Biochemist: This site on a MaoC-like domain-containing protein from Geodermatophilaceae mixes charged side chains, small greasy patches and exposed backbone. How does a minibinder satisfy all three?

Target: MSQPTVFFEDLTVGRVFDLGAITVDRAEMIDFARRYDPQWYHVDPERAAASSWGDVIASGFFTASLCMKLYAENLLDRAAADTSPGMDELRWLAAVYGGDTLSLELTVEDAQPSSRSPELGTVSLRWVLSRDDVPVLRMRGRGWFRRREQLPD

Starting 94-residue binder: SVDLSKIKVKATSENDKGILLIALAGPKGTTVEDVQKFLGYTPTPEELKKYIEEDEGMYKLPPAFKLGNYQAIAATKYMEDGEAKWVVQLRKIQ

Structure prediction before any mutation:
């Protein structure tokens, strides 16, 4: 409670956050896919290298997990966040390779007080993960954030 | 038909596997055919039928799609603020 510096009122429509970057670890990428998405172009380096892909490519869900990692570490850690009702959109726009450096930008698309929980607001967010400013993944979703100026219950 | 000279292009650097990405944004009304022509490829009517879709999606490209010393492997159409945009994935042939 004394830790948060970002509340619902700080997430104004149109606000853009630079949420940093991450370099894809190829071994971690493959290990994730072996557990959760074991398609040949994610887990079989010889076959992937012989294919048009030229090397293994990340599971789209691994790429989404990297997006969530940057979001959690660089915003949610300092925010008065209270879970999420879910994701509304997930789009994979380009393949991702080990060694790629990906940068995350977050945009606030909408922010509405919650009628059911007067201490919360619902914030609609767009995540765009990019390699050299070319998008590779886009997500849209909602988060619940506590209000700094709590309305009467 | 769209003026191809008005297509805006942004590219990544090439990664250590010879992969680069090109982001394309054309003026309103830019079609799959316009993007393919911009990339130096004249599609057949049958190929156009495969790529003329209203929805977002990735299109695995046939081996004939080349741009200089790069093989175009896939193209993704997506919508942003009502405007169609594209990411094209290229792999160095060498």
């Amino acid at each position: 409670m004394s830790q948060p510096t970002v509340f619902f009122e700080d997430l104004t429509v149109g606000r853009v956050f630079d949420l940093g970057a991450i370099t894809v670890d190829r071994a971690e990428m493959i290990d994730f896919a072996r557990r959760y998405d074991p398609q040949w172009y994610h887990v079989d380096p010889e076959r992937a290298a012989a294919s048009s892909w030229g090397d293994v490519i990340a599971s789209g869900f691994f790429t989404a997990s990297l997006c969530m990692k940057l979001y959690a570490e660089n915003l949610l850690d300092r925010a008065a966040a209270d879970t999420s009702p879910g994701m509304d959109e997930l789009r994979w726009l380009a393949a991702v390779y080990g060694g790629d450096t990906l940068s995350l930008e977050l945009t606030v698309e909408d922010a509405q007080p919650s009628s059911r929980s007067p201490e919360l607001g619902t914030v609609s967010l767009r995540w765009v993960l990019s390699r050299d400013d070319v998008p590779v993944l886009r997500m849209r979703g909602r988060g619940w954030f506590r209000r700094r100026e709590q309305l009467p219950d | 038909s769209v003026d191809l000279s008005k297509i805006k292009v942004k590219a990544t650097s090439e990664n250590d596997k010879g992969i680069l990405l090109i982001a394309l944004a054309g003026p309103k009304g830019t079609t799959v055919e316009d993007v393919q022509k911009f990339l130096g490829y004249t599609p057949t009517p049958e190929e156009l039928k495969k790529y003329i879709e209203e929805d977002e999606g990735m299109y695995k490209l046939p081996p004939a799609f080349k741009l200089g010393n790069y093989q175009a492997i896939a193209a993704t159409k997506y919508m942003e603020d009502g405007e169609a945009k594209w990411v094209v994935q290229l792999r160095k042939i060498q």

Structural biologist: Mainly through its strands. Every structure and binding effect here is computed, not measured.

Biochemist: The binder's Arg91, on strand 5, hydrogen-bonds to the backbone of target Ser51 and Ser52 and rests against Gly54. Is Arg91 to Lys an upgrade?

Structural biologist: More of a predicted sidegrade, so the starting design remains the current lead. Lysine keeps only the Gly54 contact, suggesting those hydrogen bonds add little.

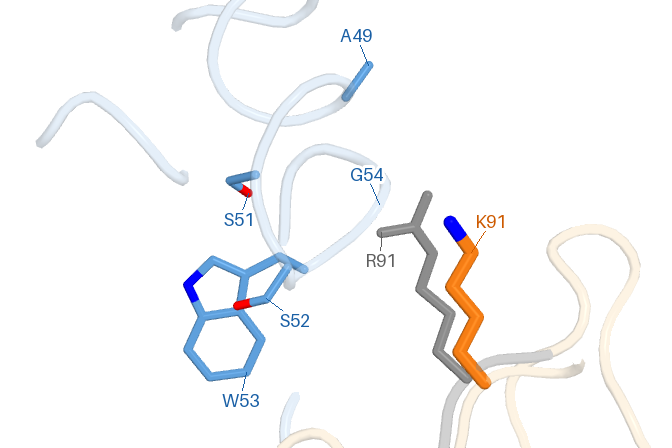
Arg91 to Lys near target Ser51, Ser52 and Gly54, with the old side chain gray, the new orange and target residues blue. Each close-up shows one of several predicted models, with close polar atoms joined by dashes; a bond that most other predictions lack is treated as absent in the text.

Biochemist: Binder Ile19, on strand 2, touches target Tyr97 and makes a backbone hydrogen bond to Arg131. How does Ile19 to Met affect the bound state?

Structural biologist: It is predicted to be greatly destabilised, with no reliable placement emerging. The contacts don't explain why.

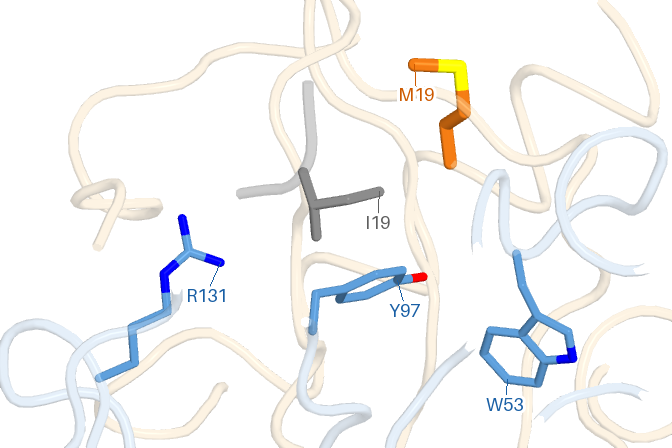
Ile19 to Met, overlaid on the earlier pose, near target Tyr97 and Arg131.

Biochemist: On strand 1, binder Glu14 grazes target Arg131, while Asn15 lies against it and hydrogen-bonds to Asp100. The binder's loop residue Glu56 salt-bridges target Arg91 and Arg138, near Glu89. Do Glu14 to Leu, Asn15 to His and Glu56 to Arg make a poorer binder?

Structural biologist: Yes, far poorer in prediction, with no dependable pose. Arginine facing arginines could repel, but no substitution is isolated.

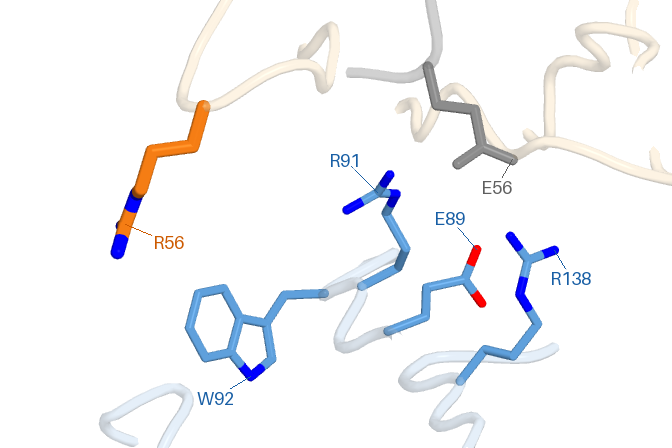
Glu56 to Arg, overlaid on the earlier pose, near target Glu89, Arg91 and Arg138.

Biochemist: Binder Ser13 hydrogen-bonds to target Arg131 and Asp132, Lys17 pairs with Asp55, and Lys60 touches Trp53. Are Ser13 to Ile, Lys17 to Ala and Lys60 to Glu an upgrade?

Structural biologist: No, a computed sidegrade. Ile13 nestles against target Arg131, Asp132 and Val134, while Ala17 and Glu60 make no lasting contact. New packing may offset the losses.

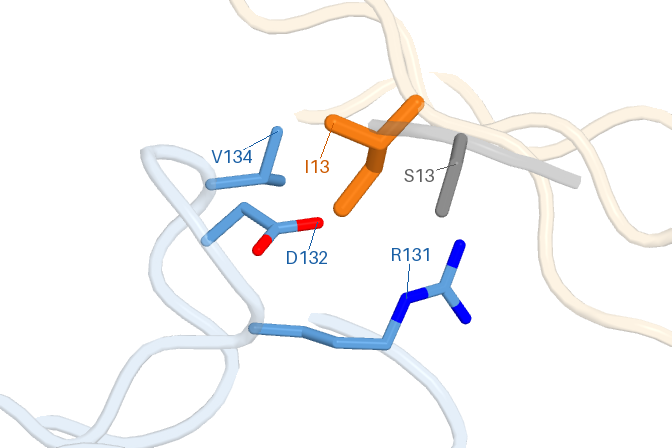
Ser13 to Ile near target Arg131, Asp132 and Val134.

Biochemist: Binder Asn15 sits between target Asp100 and Arg131. What does Asn15 to Asp do to the bound state?

Structural biologist: It is predicted to be greatly stabilised, and this becomes the current lead. Aspartate salt-bridges Arg131, which probably outweighs repulsion from Asp100. Binder Ser13 also engages Arg131 more closely.

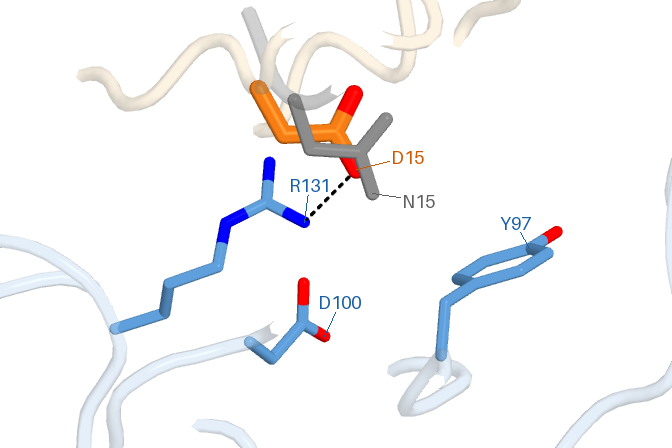
Asn15 to Asp near target Asp100 and Arg131.

Biochemist: Binder Gln89, on strand 5, touches target Trp53 and hydrogen-bonds to Tyr97 and the Ala95 backbone. Does Gln89 to Glu give a poorer binder?

Structural biologist: No, a predicted equivalent, so the lead stays. Glutamate keeps the Ala95 bond and meets Ala94, suggesting the Trp53 and Tyr97 contacts are replaceable.

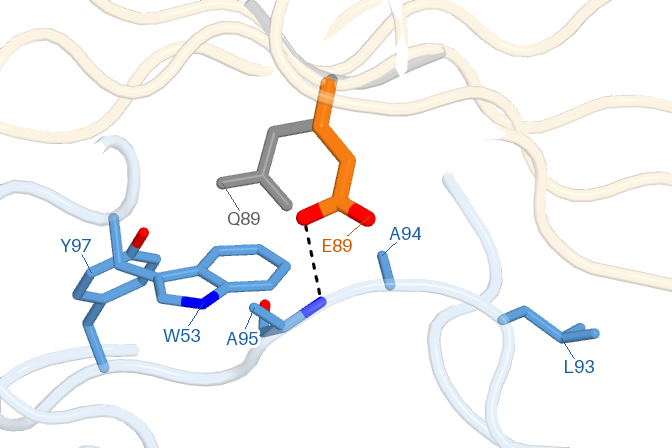
Gln89 to Glu near target Trp53, Ala94, Ala95 and Tyr97.

Biochemist: Binder Thr12 now only brushes target Asp132 and Val134. Is Thr12 to Leu an upgrade?

Structural biologist: No, a large predicted downgrade, without a credible pose. Such faint contacts cannot explain that; perhaps threonine's branched side chain favors the strand's shape.

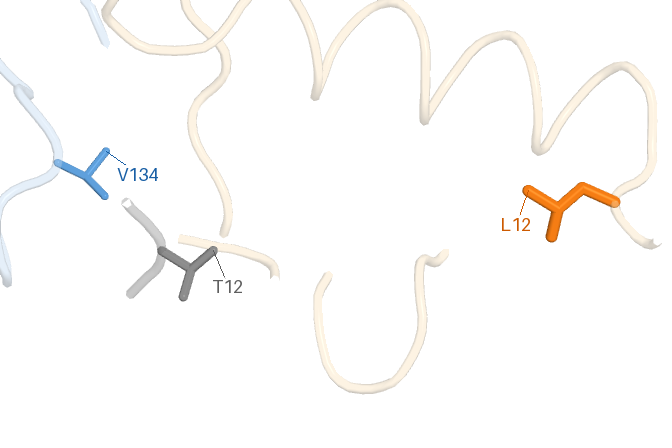
Thr12 to Leu, overlaid on the earlier pose, near target Val134.

Biochemist: Binder Asp15 pairs with target Arg131, Leu21 on strand 2 touches Ala94, Arg131 and Val134, and Lys60 now lacks a steady partner. How do Asp15 to Asn, Leu21 to Met and Lys60 to Glu affect the bound state?

Structural biologist: It is predicted to be stabilised, and all three enter the current lead. Asn15 regains its bond to target Asp100, Met21 trades Ala94 for Val136, and Glu60 stays unengaged. Flexible methionine may suit the valine patch, but the credit cannot be divided.

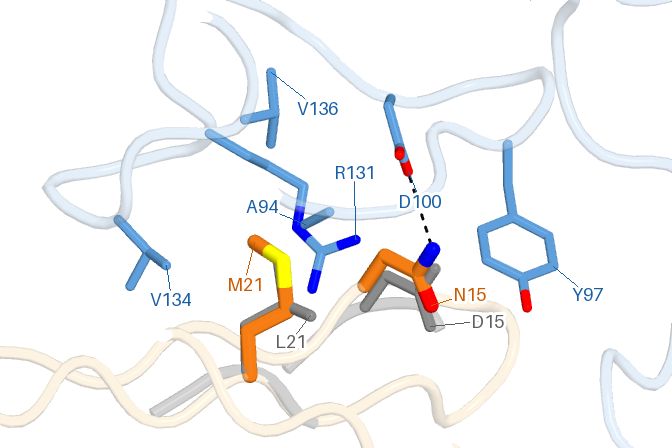
Leu21 to Met and Asp15 to Asn near target Asp100, Arg131, Val134 and Val136.

Biochemist: Binder Ala11 touches target Asp133, Asn15 bonds to Asp100, and Glu80 on strand 4 salt-bridges Arg138. Do Ala11 to Ser, Asn15 to Tyr and Glu80 to Ile make a poorer binder?

Structural biologist: Yes, far poorer by prediction, and its placement is uncertain. Crowding at position 15 or the lost salt bridge could contribute.

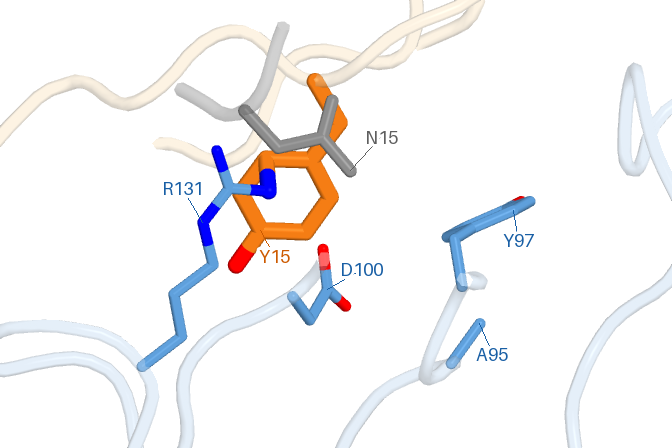
Asn15 to Tyr near target Tyr97, Asp100 and Arg131.

Biochemist: Binder Ser13 bonds to target Arg131 and Asp132, Glu14 skims both, and Met79 bonds through its backbone to Arg138. Are Ser13 to Asp, Glu14 to Asp and Met79 to Val an upgrade?

Structural biologist: No, a predicted downgrade. Asp14 stays peripheral and Val79 keeps the backbone bond. Asp13 salt-bridges target Arg131 but loses Val134 and faces Asp132's like charge, a plausible though unisolated cause.

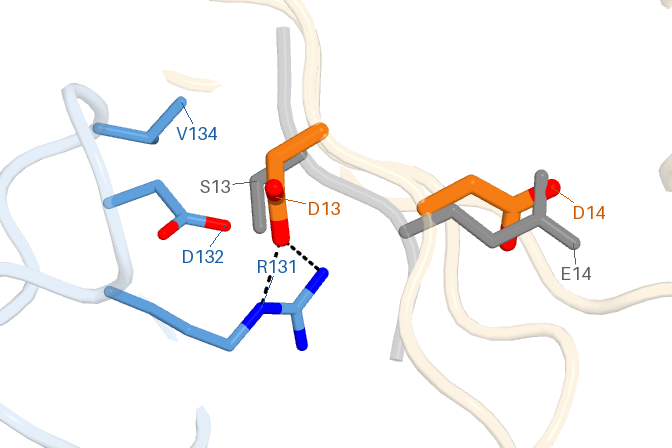
Ser13 to Asp and Glu14 to Asp near target Arg131, Asp132 and Val134.

Biochemist: Binder Gln89 now rests on target Ala94 and Ala95, bonding to the latter's backbone. What does Gln89 to Met do to the bound state?

Structural biologist: It is computed to be essentially unaltered. Methionine loses the bond but reaches target Trp53, apparently an even exchange.

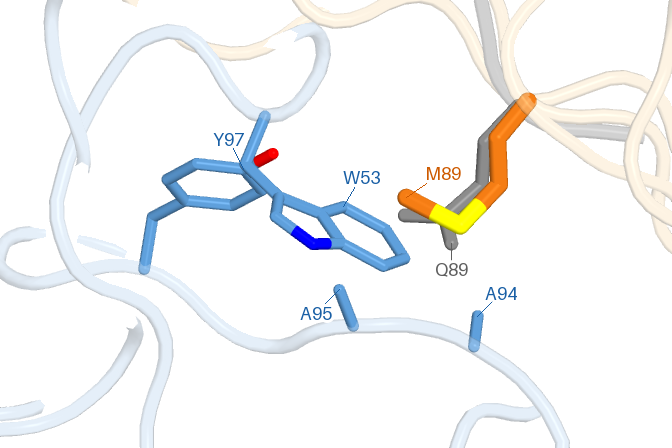
Gln89 to Met near target Trp53, Ala94 and Ala95.

Biochemist: Binder Glu14 hardly reaches target Arg131 and Asp132. Does Glu14 to Arg give a poorer binder?

Structural biologist: No, a predicted equivalent. Arginine is just as peripheral, which probably explains why reversing the charge matters little.

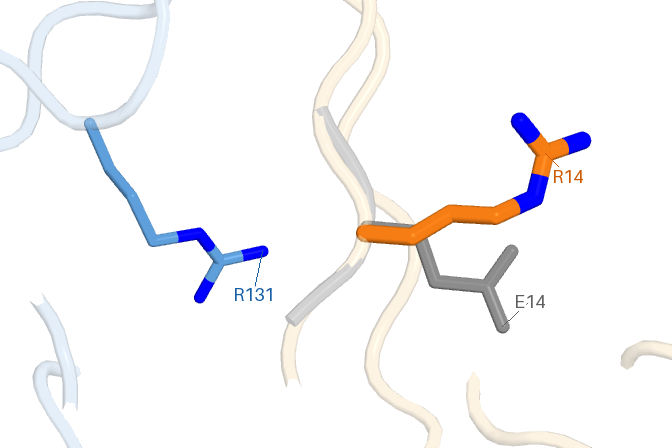
Glu14 to Arg near target Arg131.

Biochemist: Binder Glu56 bridges target Arg91 and Arg138, close to Glu89. Is Glu56 to Asp an upgrade?

Structural biologist: A predicted sidegrade. The shorter acid keeps target Arg91 but leaves both Arg138 and Glu89, perhaps shedding attraction and repulsion equally.

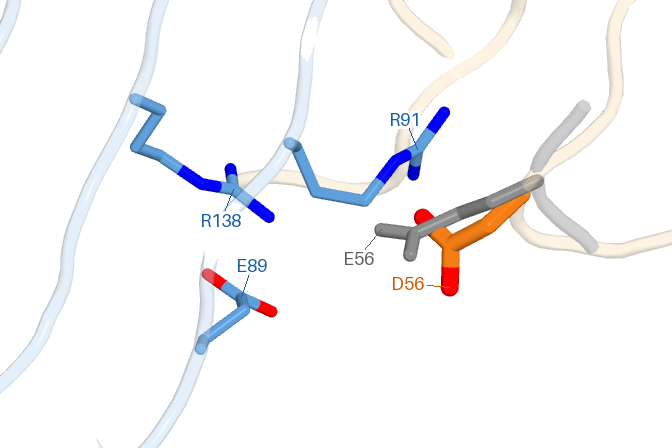
Glu56 to Asp near target Glu89, Arg91 and Arg138.

Biochemist: In the current lead, Ile19 meets target Tyr97 and Arg131, Glu56 the two arginines, and Gln89 the two alanines. How do Ile19 to Met, Glu56 to Asp and Gln89 to Met together affect the bound state?

Structural biologist: It is predicted to be about unaltered, so none is adopted. Asp56 and Met89 behave as they do singly, and Met19 keeps isoleucine's contacts. Its earlier failure apparently depends on the surrounding sequence.

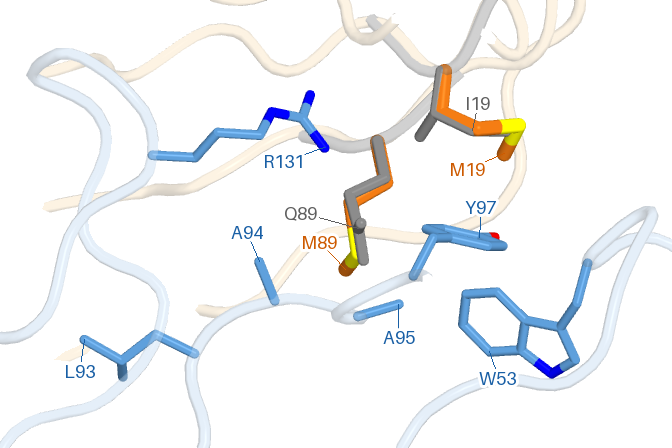
Gln89 to Met and Ile19 to Met near target Trp53, Ala95, Tyr97 and Arg131.

Biochemist: Binder Ser13 sits against target Arg131, Asp132 and Val134, hydrogen-bonding to the first two. Does Ser13 to Tyr give a poorer binder?

Structural biologist: Yes, a far poorer one in prediction. Tyrosine bonds to target Asp100 and Arg131, but its backbone bond to Arg131 goes, and binder Asn15 loses both partners. The ring probably displaces its neighbor.

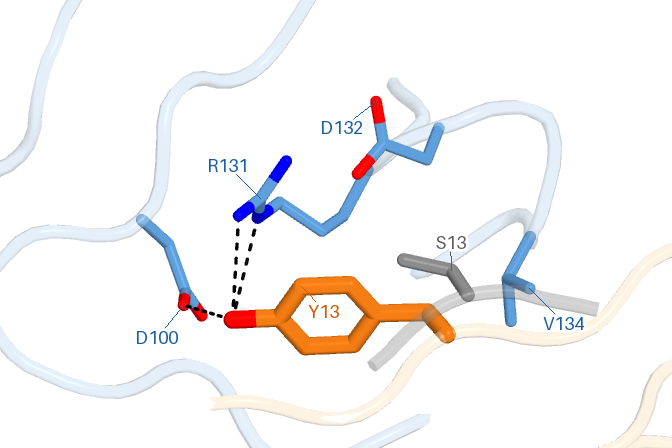
Ser13 to Tyr near target Asp100, Arg131, Asp132 and Val134.

Biochemist: Which design comes out best?

Structural biologist: The one carrying Leu21 to Met and Lys60 to Glu, with Asn15 restored. It is predicted to bind far better than the start, with a confidently modelled interface.

Final binder: SVDLSKIKVKATSENDKGILMIALAGPKGTTVEDVQKFLGYTPTPEELKKYIEEDEGMYELPPAFKLGNYQAIAATKYMEDGEAKWVVQLRKIQ

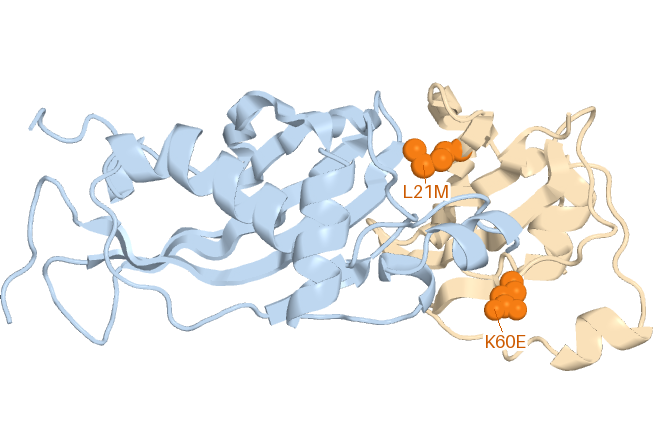
The final complex, target pale blue and binder pale orange, with Met21 and Glu60 as orange spheres.

Biochemist: So what does this target want?

Structural biologist: The predictions favor a binder built around target Arg131, with backbone bonds from binder positions 13 and 19, serine at 13 and a compact asparagine or aspartate at 15. The best design covers target Val134 with nonpolar Met21, Ala23 and Val87, and meets target Arg91 and Arg138 with acids at 56 and 80. Binder positions 14 and 89 are forgiving, and lysine serves at 91. Avoid tyrosine at 13 and leucine at 12. Be wary of methionine at 19 and, on evidence from combined substitutions only, of aspartate at 13, rings at 15 and removing those acids.